Engineer: The target is a bacterial phycobilisome protein: MLQSSQLQTLRSRYLQLTNQTLPDLAKTRAFSVRFNHCFQRIILDNLFQTCWYEALESKTPAYQQLSTSQLEAAIDLAEAIIEQPDEYLNQLNDNSLRWRGHKN

The starting antibody Fv, numbered sequentially along each chain, is: VH: QVQLVESGGGVVKPGGSLRVSCVVSGFIFSEYNMHWVRQAPGKGLEWVSSIGLFGEETNYAESVKGRFTISRDNAKNSLYLQMNSLRAEDTAVYYCARFGDDSYNIEALDPWGQGTLVTVSS VL: QAVVTQPPSVSGAPGQRVIISCTGSGSNIGAGDYVHWYQQLPGTAPKLLIYGNNKRPSGVPDRFSGSKSGTSASLAITGLQAEDEADYYCQSLGGNSRAVFGGGTKLTVL

Here is the predicted structure of the unmutated complex.
Amino acid sequence: MLQSSQLQTLRSRYLQLTNQTLPDLAKTRAFSVRFNHCFQRIILDNLFQTCWYEALESKTPAYQQLSTSQLEAAIDLAEAIIEQPDEYLNQLNDNSLRWRGHKN
Amino acid sequence: QVQLVESGGGVVKPGGSLRVSCVVSGFIFSEYNMHWVRQAPGKGLEWVSSIGLFGEETNYAESVKGRFTISRDNAKNSLYLQMNSLRAEDTAVYYCARFGDDSYNIEALDPWGQGTLVTVSS
Amino acid sequence: QAVVTQPPSVSGAPGQRVIISCTGSGSNIGAGDYVHWYQQLPGTAPKLLIYGNNKRPSGVPDRFSGSKSGTSASLAITGLQAEDEADYYCQSLGGNSRAVFGGGTKLTVL
């Protein structure tokens, strides 16, 4: 019961960060991406240190497949993107693109 | 290669219903937001609707809100637009479009399908 | 509701430079929304021409360029060619994550 409520709270926080906070911040920061699905890709890939769909089922929403501890780590990544210089997000994006074969 | 193919267009009477579909290939569908954009004959582009990666976030133009429902089935690589209570002004070519590209550097509608014509007439 | 506007038509001779404007407001372009440009050749689907105000996708010649300043954006086409005759649309994101298209500009090549 308490775990289920905590899980839903963490999911809502993660979705708020990736769907609202980060895209809004991107309007004024020098991020290499601007939109929610890019932030979700970047966070999830860096969470698993590979293309996230190699660790999770690709046809089910990724955020519904994360444990409490994985959601906390994803939120920590999102908050670090807010707190660190723009280069931090750009490095995380470079990591994601490298794992996907789009960058060295 | 990336392909988006719309279907399901046709002629319907005012007040009728129709569902148009878009089947995609060449990319991982569940990683992209999808959009419907329409173009009435001789007119400009009008955005209609958008949908998030798994259907949890939908947006509609005011002109279609309450009448149109966007949905997706990621297992079938398919995007849908259910159009109810159709009006003459809904006559248009309906395009599906992907938001983004394979390199994840482009944050715009790319590519577009070929469109499917919906005609609402008596 | 956020609106962006374009001139209905522009024209130029081969080899000339034309500019197509996209005029928004402080609530869209002036608030930092990106502007994208699409080319629609007669009888075809729109094609992405410029994204992120000024970036070209692969395959778009460098004679197409975009810019944004204040509440407006511009598409410039230099070295105008007959095949550039098309409709051109600007797009910005609206206030609630809606895409907003300009009314389109018909380019005629004389």

Analyst: All structures and outcomes here are computed rather than measured.

Engineer: Rate VH Y104K: helps, hurts, or neutral?

Analyst: It is predicted to hurt. VH Tyr104, in CDR-H3, lies against target Arg41 and Arg100 and hydrogen-bonds to the latter. Lysine yields no reliable pose, plausibly because it replaces the ring with a positive charge beside arginines.

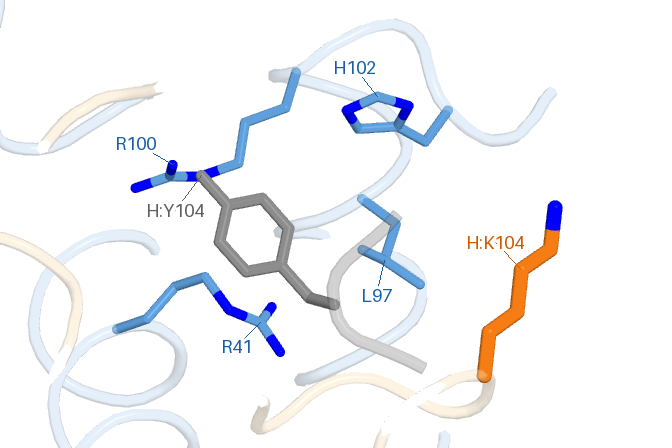
VH Y104K overlaid on the earlier pose near target Arg41 and Arg100, with the old side chain gray, the new one orange and target residues blue. In every panel, a dashed line is a polar contact in that particular model; the description keeps to bonds found in a majority of the models.

Engineer: What is the expected binding outcome of VH E107G?

Analyst: Probably unchanged binding, so the template stays. VH Glu107, in CDR-H3, contacts target Arg34 and Phe35 and hydrogen-bonds to the Arg34 backbone. Glycine only grazes Phe35, but VH Asp102 takes over that bond, which may compensate.

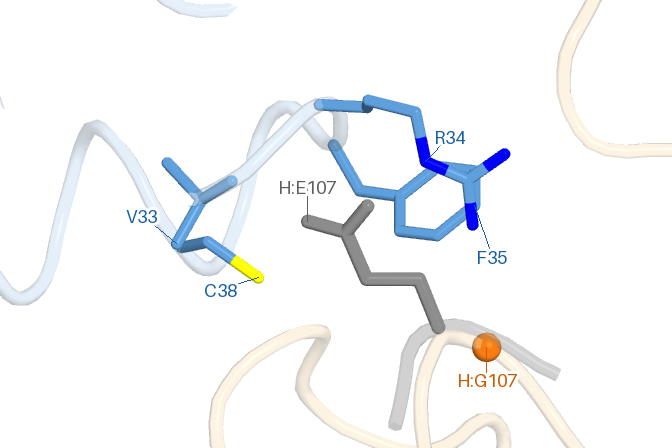
VH E107G beside target Arg34 and Phe35.

Engineer: Briefly, what is the expected effect of VH E31R?

Analyst: It is expected to diminish binding greatly. VH Glu31, in CDR-H1, hydrogen-bonds to target Trp52, touches Tyr53 and forms a salt bridge with Arg100. Reversing the charge likely turns attraction into repulsion, and no dependable pose emerges.

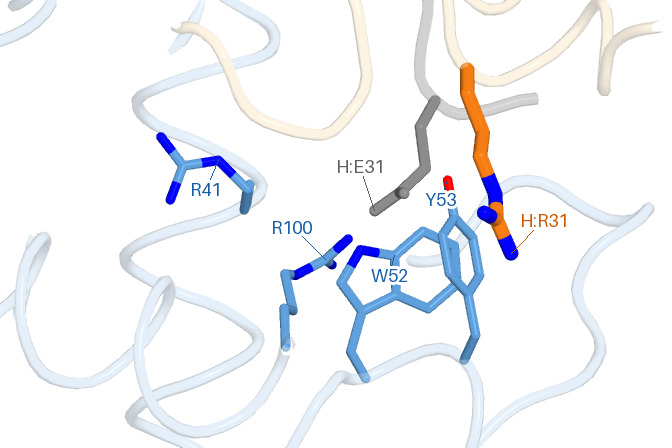
VH E31R with target Trp52, Tyr53 and Arg100.

Engineer: Is VH Y104R going to bind the target worse?

Analyst: Yes, worse by prediction. Like lysine, arginine leaves the pose uncertain. Both results suggest that target Arg41 and Arg100 prefer tyrosine's neutral ring to a positive neighbor.

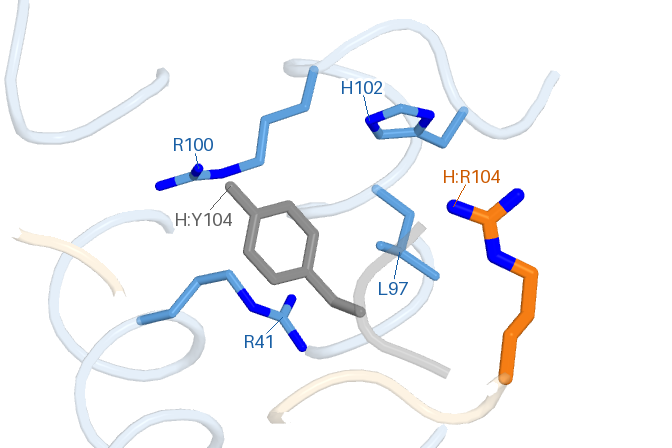
VH Y104R overlaid on the earlier pose near target Arg41 and Arg100.

Engineer: Does VH L53N strengthen binding?

Analyst: Yes, it strengthens predicted binding and becomes the template. VH Leu53, in CDR-H2, rests against target His37. Asparagine keeps that contact and hydrogen-bonds to target Gln40, so an amide seems better matched to this polar patch. VH Glu56 also gains a bond to target Tyr63.

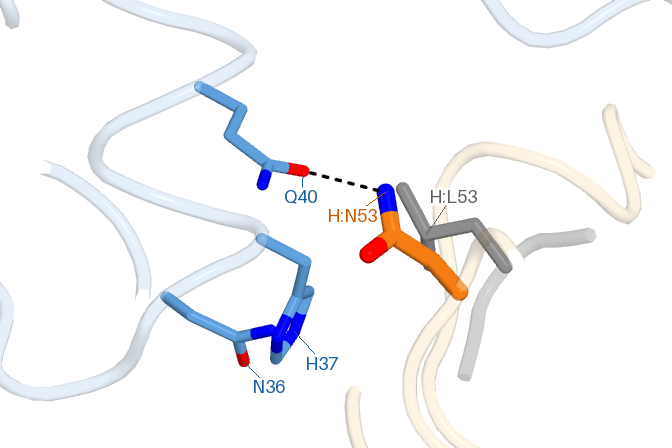
VH L53N with target Asn36, His37 and Gln40.

Engineer: Is binding worse or better with VH F99Y?

Analyst: Worse, in the model. Either ring at this CDR-H3 position meets target Phe35 and His37, and the hydroxyl gains no partner. Elsewhere, VH Glu31, Glu56 and Glu57 lose target Tyr53, Tyr63 and Asn19, respectively, perhaps because the binder shifts.

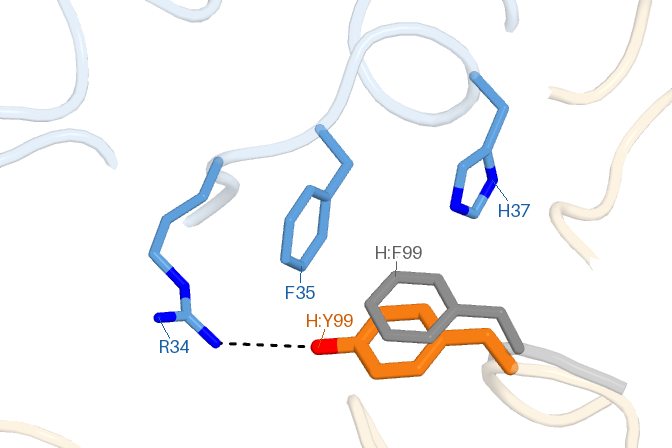
VH F99Y against target Phe35 and His37.

Engineer: Rate VH E107L: helps, hurts, or neutral?

Analyst: It hurts predicted binding. In this template, VH Glu107 has both a salt bridge and a backbone hydrogen bond with target Arg34; leucine retains only the Phe35 contact. Salt bridges form elsewhere, including VL Asp33 to target Arg34, but apparently do not compensate. Since glycine is tolerated, the trouble may be hydrophobic bulk beside a charge.

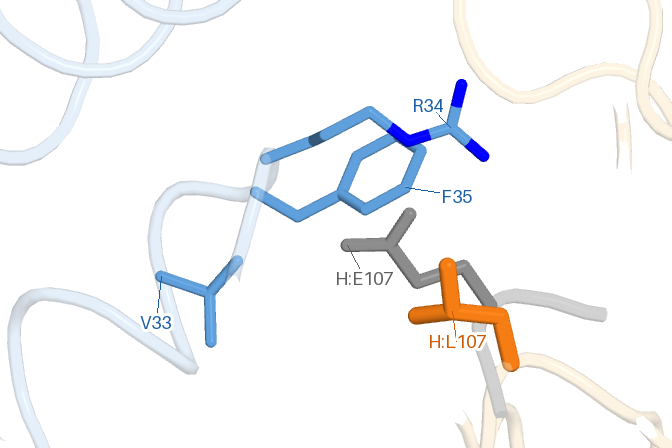
VH E107L near target Arg34 and Phe35.

Engineer: What is the expected outcome of VH D102W?

Analyst: Probably diminished binding. The backbone of VH Asp102, in CDR-H3, hydrogen-bonds to target His102. Tryptophan instead spreads over target Arg41, Arg100 and His102, while VH Tyr104 loses its hold on target Arg41 and Leu97 and its bond to Arg100. The large ring seems to displace a useful neighbor.

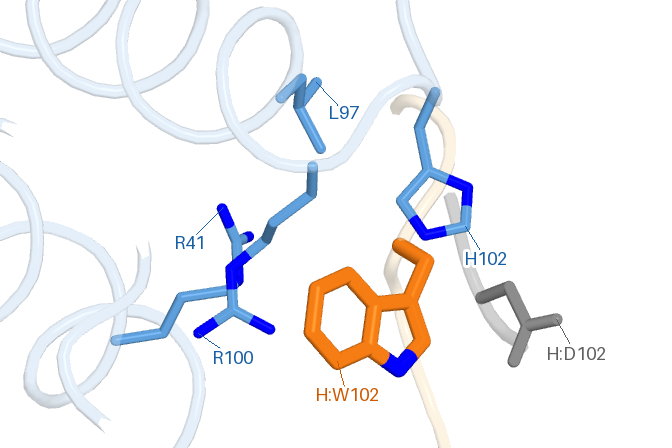
VH D102W near target Arg41, Arg100 and His102, with the old binder overlaid on the new pose.

Engineer: In short, what should VH F54Y do to binding?

Analyst: It is expected to enhance binding greatly, and becomes the template. VH Phe54, in CDR-H2, nestles against target Gln40, Pro61 and Tyr63; tyrosine also reaches Leu15, possibly filling the site better. VH Ile28 gains target Trp52 and VH Asn53 bonds to target Asn36. Other contacts disappear, including VH Glu107's bond to the target Arg34 backbone, so contacts only partly explain so large a gain.

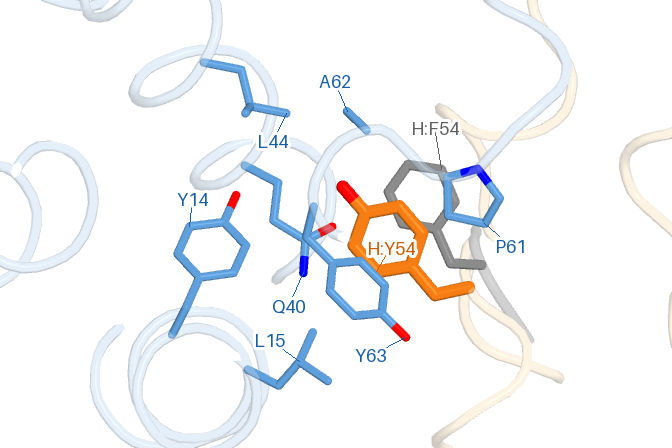
VH F54Y among target Leu15, Gln40, Pro61 and Tyr63.

Engineer: Is VH I28F going to bind worse?

Analyst: Yes, far worse by prediction. VH Ile28, in CDR-H1, fits against target Trp52, Tyr53 and Ser58. Phenylalanine loses Trp52, and new CDR-H3 hydrogen bonds do not rescue it. Shape appears to matter here beyond hydrophobicity.

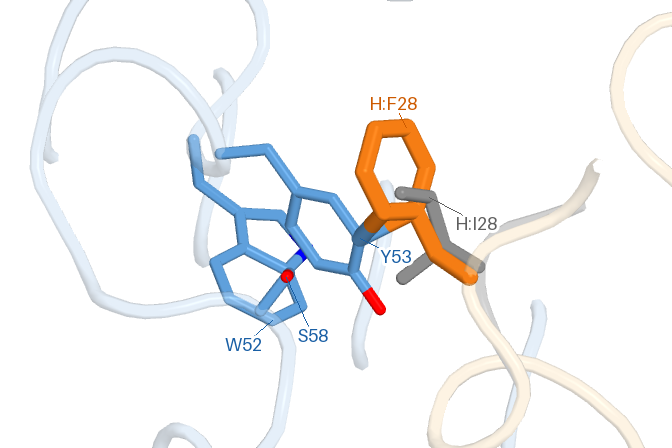
VH I28F with target Trp52, Tyr53 and Ser58.

Engineer: Does VH Y32P strengthen binding?

Analyst: No, predicted binding gets weaker. Both residues only brush target His37. Despite new contacts elsewhere, VH Asn53 loses its bond to target Asn36. Proline may distort CDR-H1 by restricting the backbone.

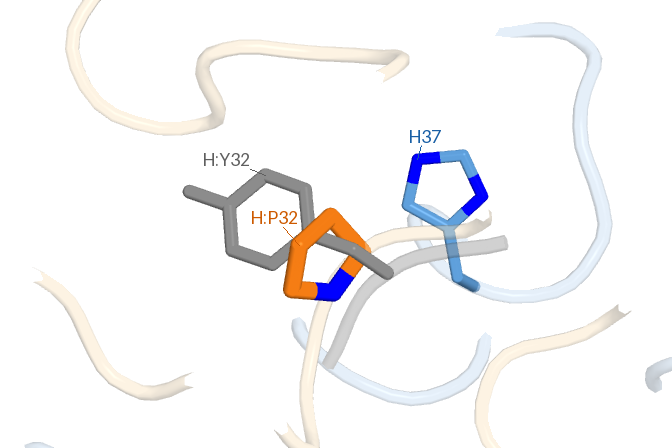
VH Y32P near target His37.

Engineer: Is binding worse or better with VH G100Y?

Analyst: Worse, as modelled. VH Gly100 lightly touches target His37, whereas tyrosine finds no lasting contact. Hydrogen bonds appear elsewhere, so contacts do not explain the decline; CDR-H3 may need glycine's small size or flexibility.

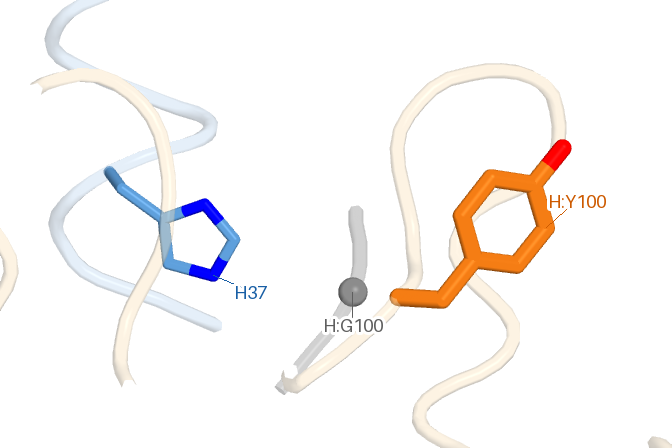
VH G100Y near target His37.

Engineer: Rate VL G95L: helps, hurts, or neutral?

Analyst: Neutral by prediction, so it is not carried forward. VL Gly95, in CDR-L3, just skims target Phe35, while leucine contacts target Lys27, Arg34 and Phe35. Touching more surface need not improve a design.

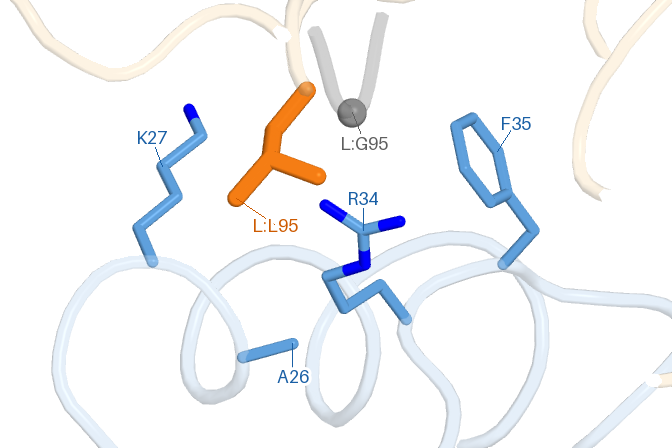
VL G95L with target Lys27, Arg34 and Phe35.

Engineer: What is the expected outcome of VH I28L?

Analyst: Probably diminished binding. Leucine meets the same target residues, Trp52, Tyr53 and Ser58, so contacts offer no explanation. Taken with phenylalanine, this suggests a preference for isoleucine's branching close to the backbone.

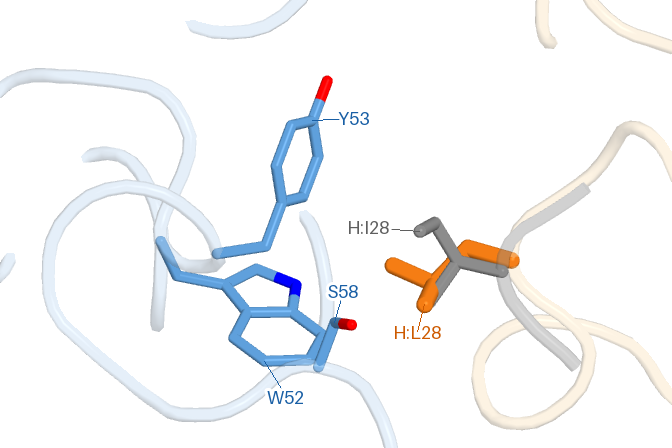
VH I28L against target Trp52, Tyr53 and Ser58.

Engineer: Briefly, what is the expected effect of VH E107D?

Analyst: It is expected to enhance binding, and becomes the template. By this round, VH Glu107 touches only target Phe35. Aspartate keeps that and forms a salt bridge with target Arg34, which VH Asp102 now also engages through a salt bridge and a backbone hydrogen bond. The shorter acid seemingly lets both gather around the arginine.

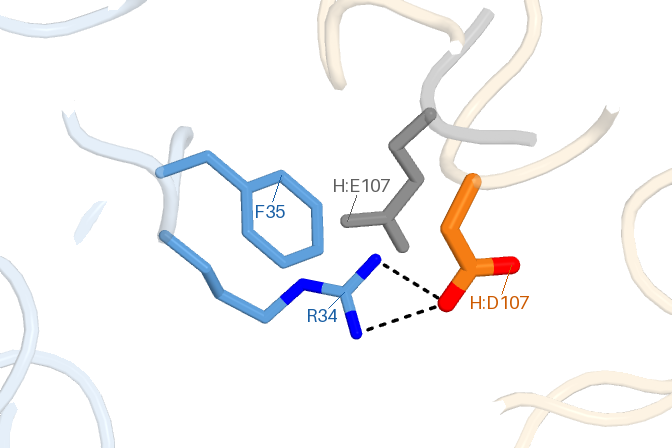
VH E107D with target Arg34 and Phe35.

Engineer: Which design is best overall?

Analyst: VH L53N+F54Y+E107D, predicted to bind far better than the start, with a confidently modelled interface. Its sequence is: VH: QVQLVESGGGVVKPGGSLRVSCVVSGFIFSEYNMHWVRQAPGKGLEWVSSIGNYGEETNYAESVKGRFTISRDNAKNSLYLQMNSLRAEDTAVYYCARFGDDSYNIDALDPWGQGTLVTVSS VL: QAVVTQPPSVSGAPGQRVIISCTGSGSNIGAGDYVHWYQQLPGTAPKLLIYGNNKRPSGVPDRFSGSKSGTSASLAITGLQAEDEADYYCQSLGGNSRAVFGGGTKLTVL

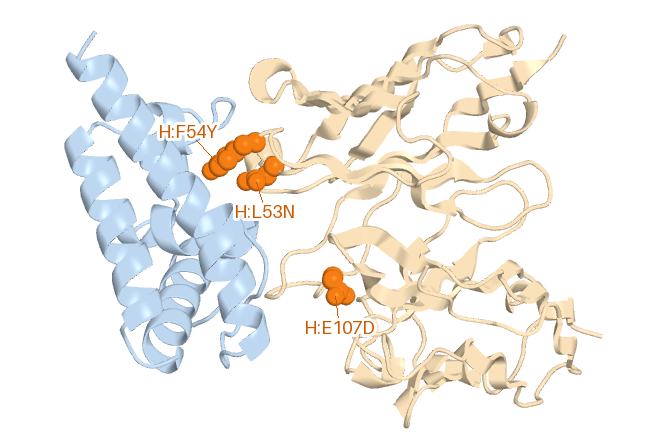
The final complex, with the target pale blue, the binder pale orange and the mutated side chains as orange spheres.

Engineer: What does this target want from a binder?

Analyst: The predictions favor acids facing its arginines: VH Glu31 at Arg100, VH Asp101 at Arg41, and VH Asp102 and Asp107 at Arg34. They favor amides, VH Asn33 and Asn53, along target Asn36, His37 and Gln40.

The favored packing residues are specific: VH Ile28 against target Trp52 and Tyr53, VH Tyr54 among target Leu15, Pro61 and Tyr63, and VH Phe99 against target Phe35 and His37. VH Tyr104 finishes beside target Leu97 and His102, while VL Tyr34 and Leu93 support target Arg34 and Phe35.

The predictions disfavor positive charge at VH 31 and 104, large rings at VH 28, 100 and 102, leucine at VH 28 and 107, proline at VH 32 and a hydroxyl on VH Phe99. Small changes that refine fit or add a polar partner fare best.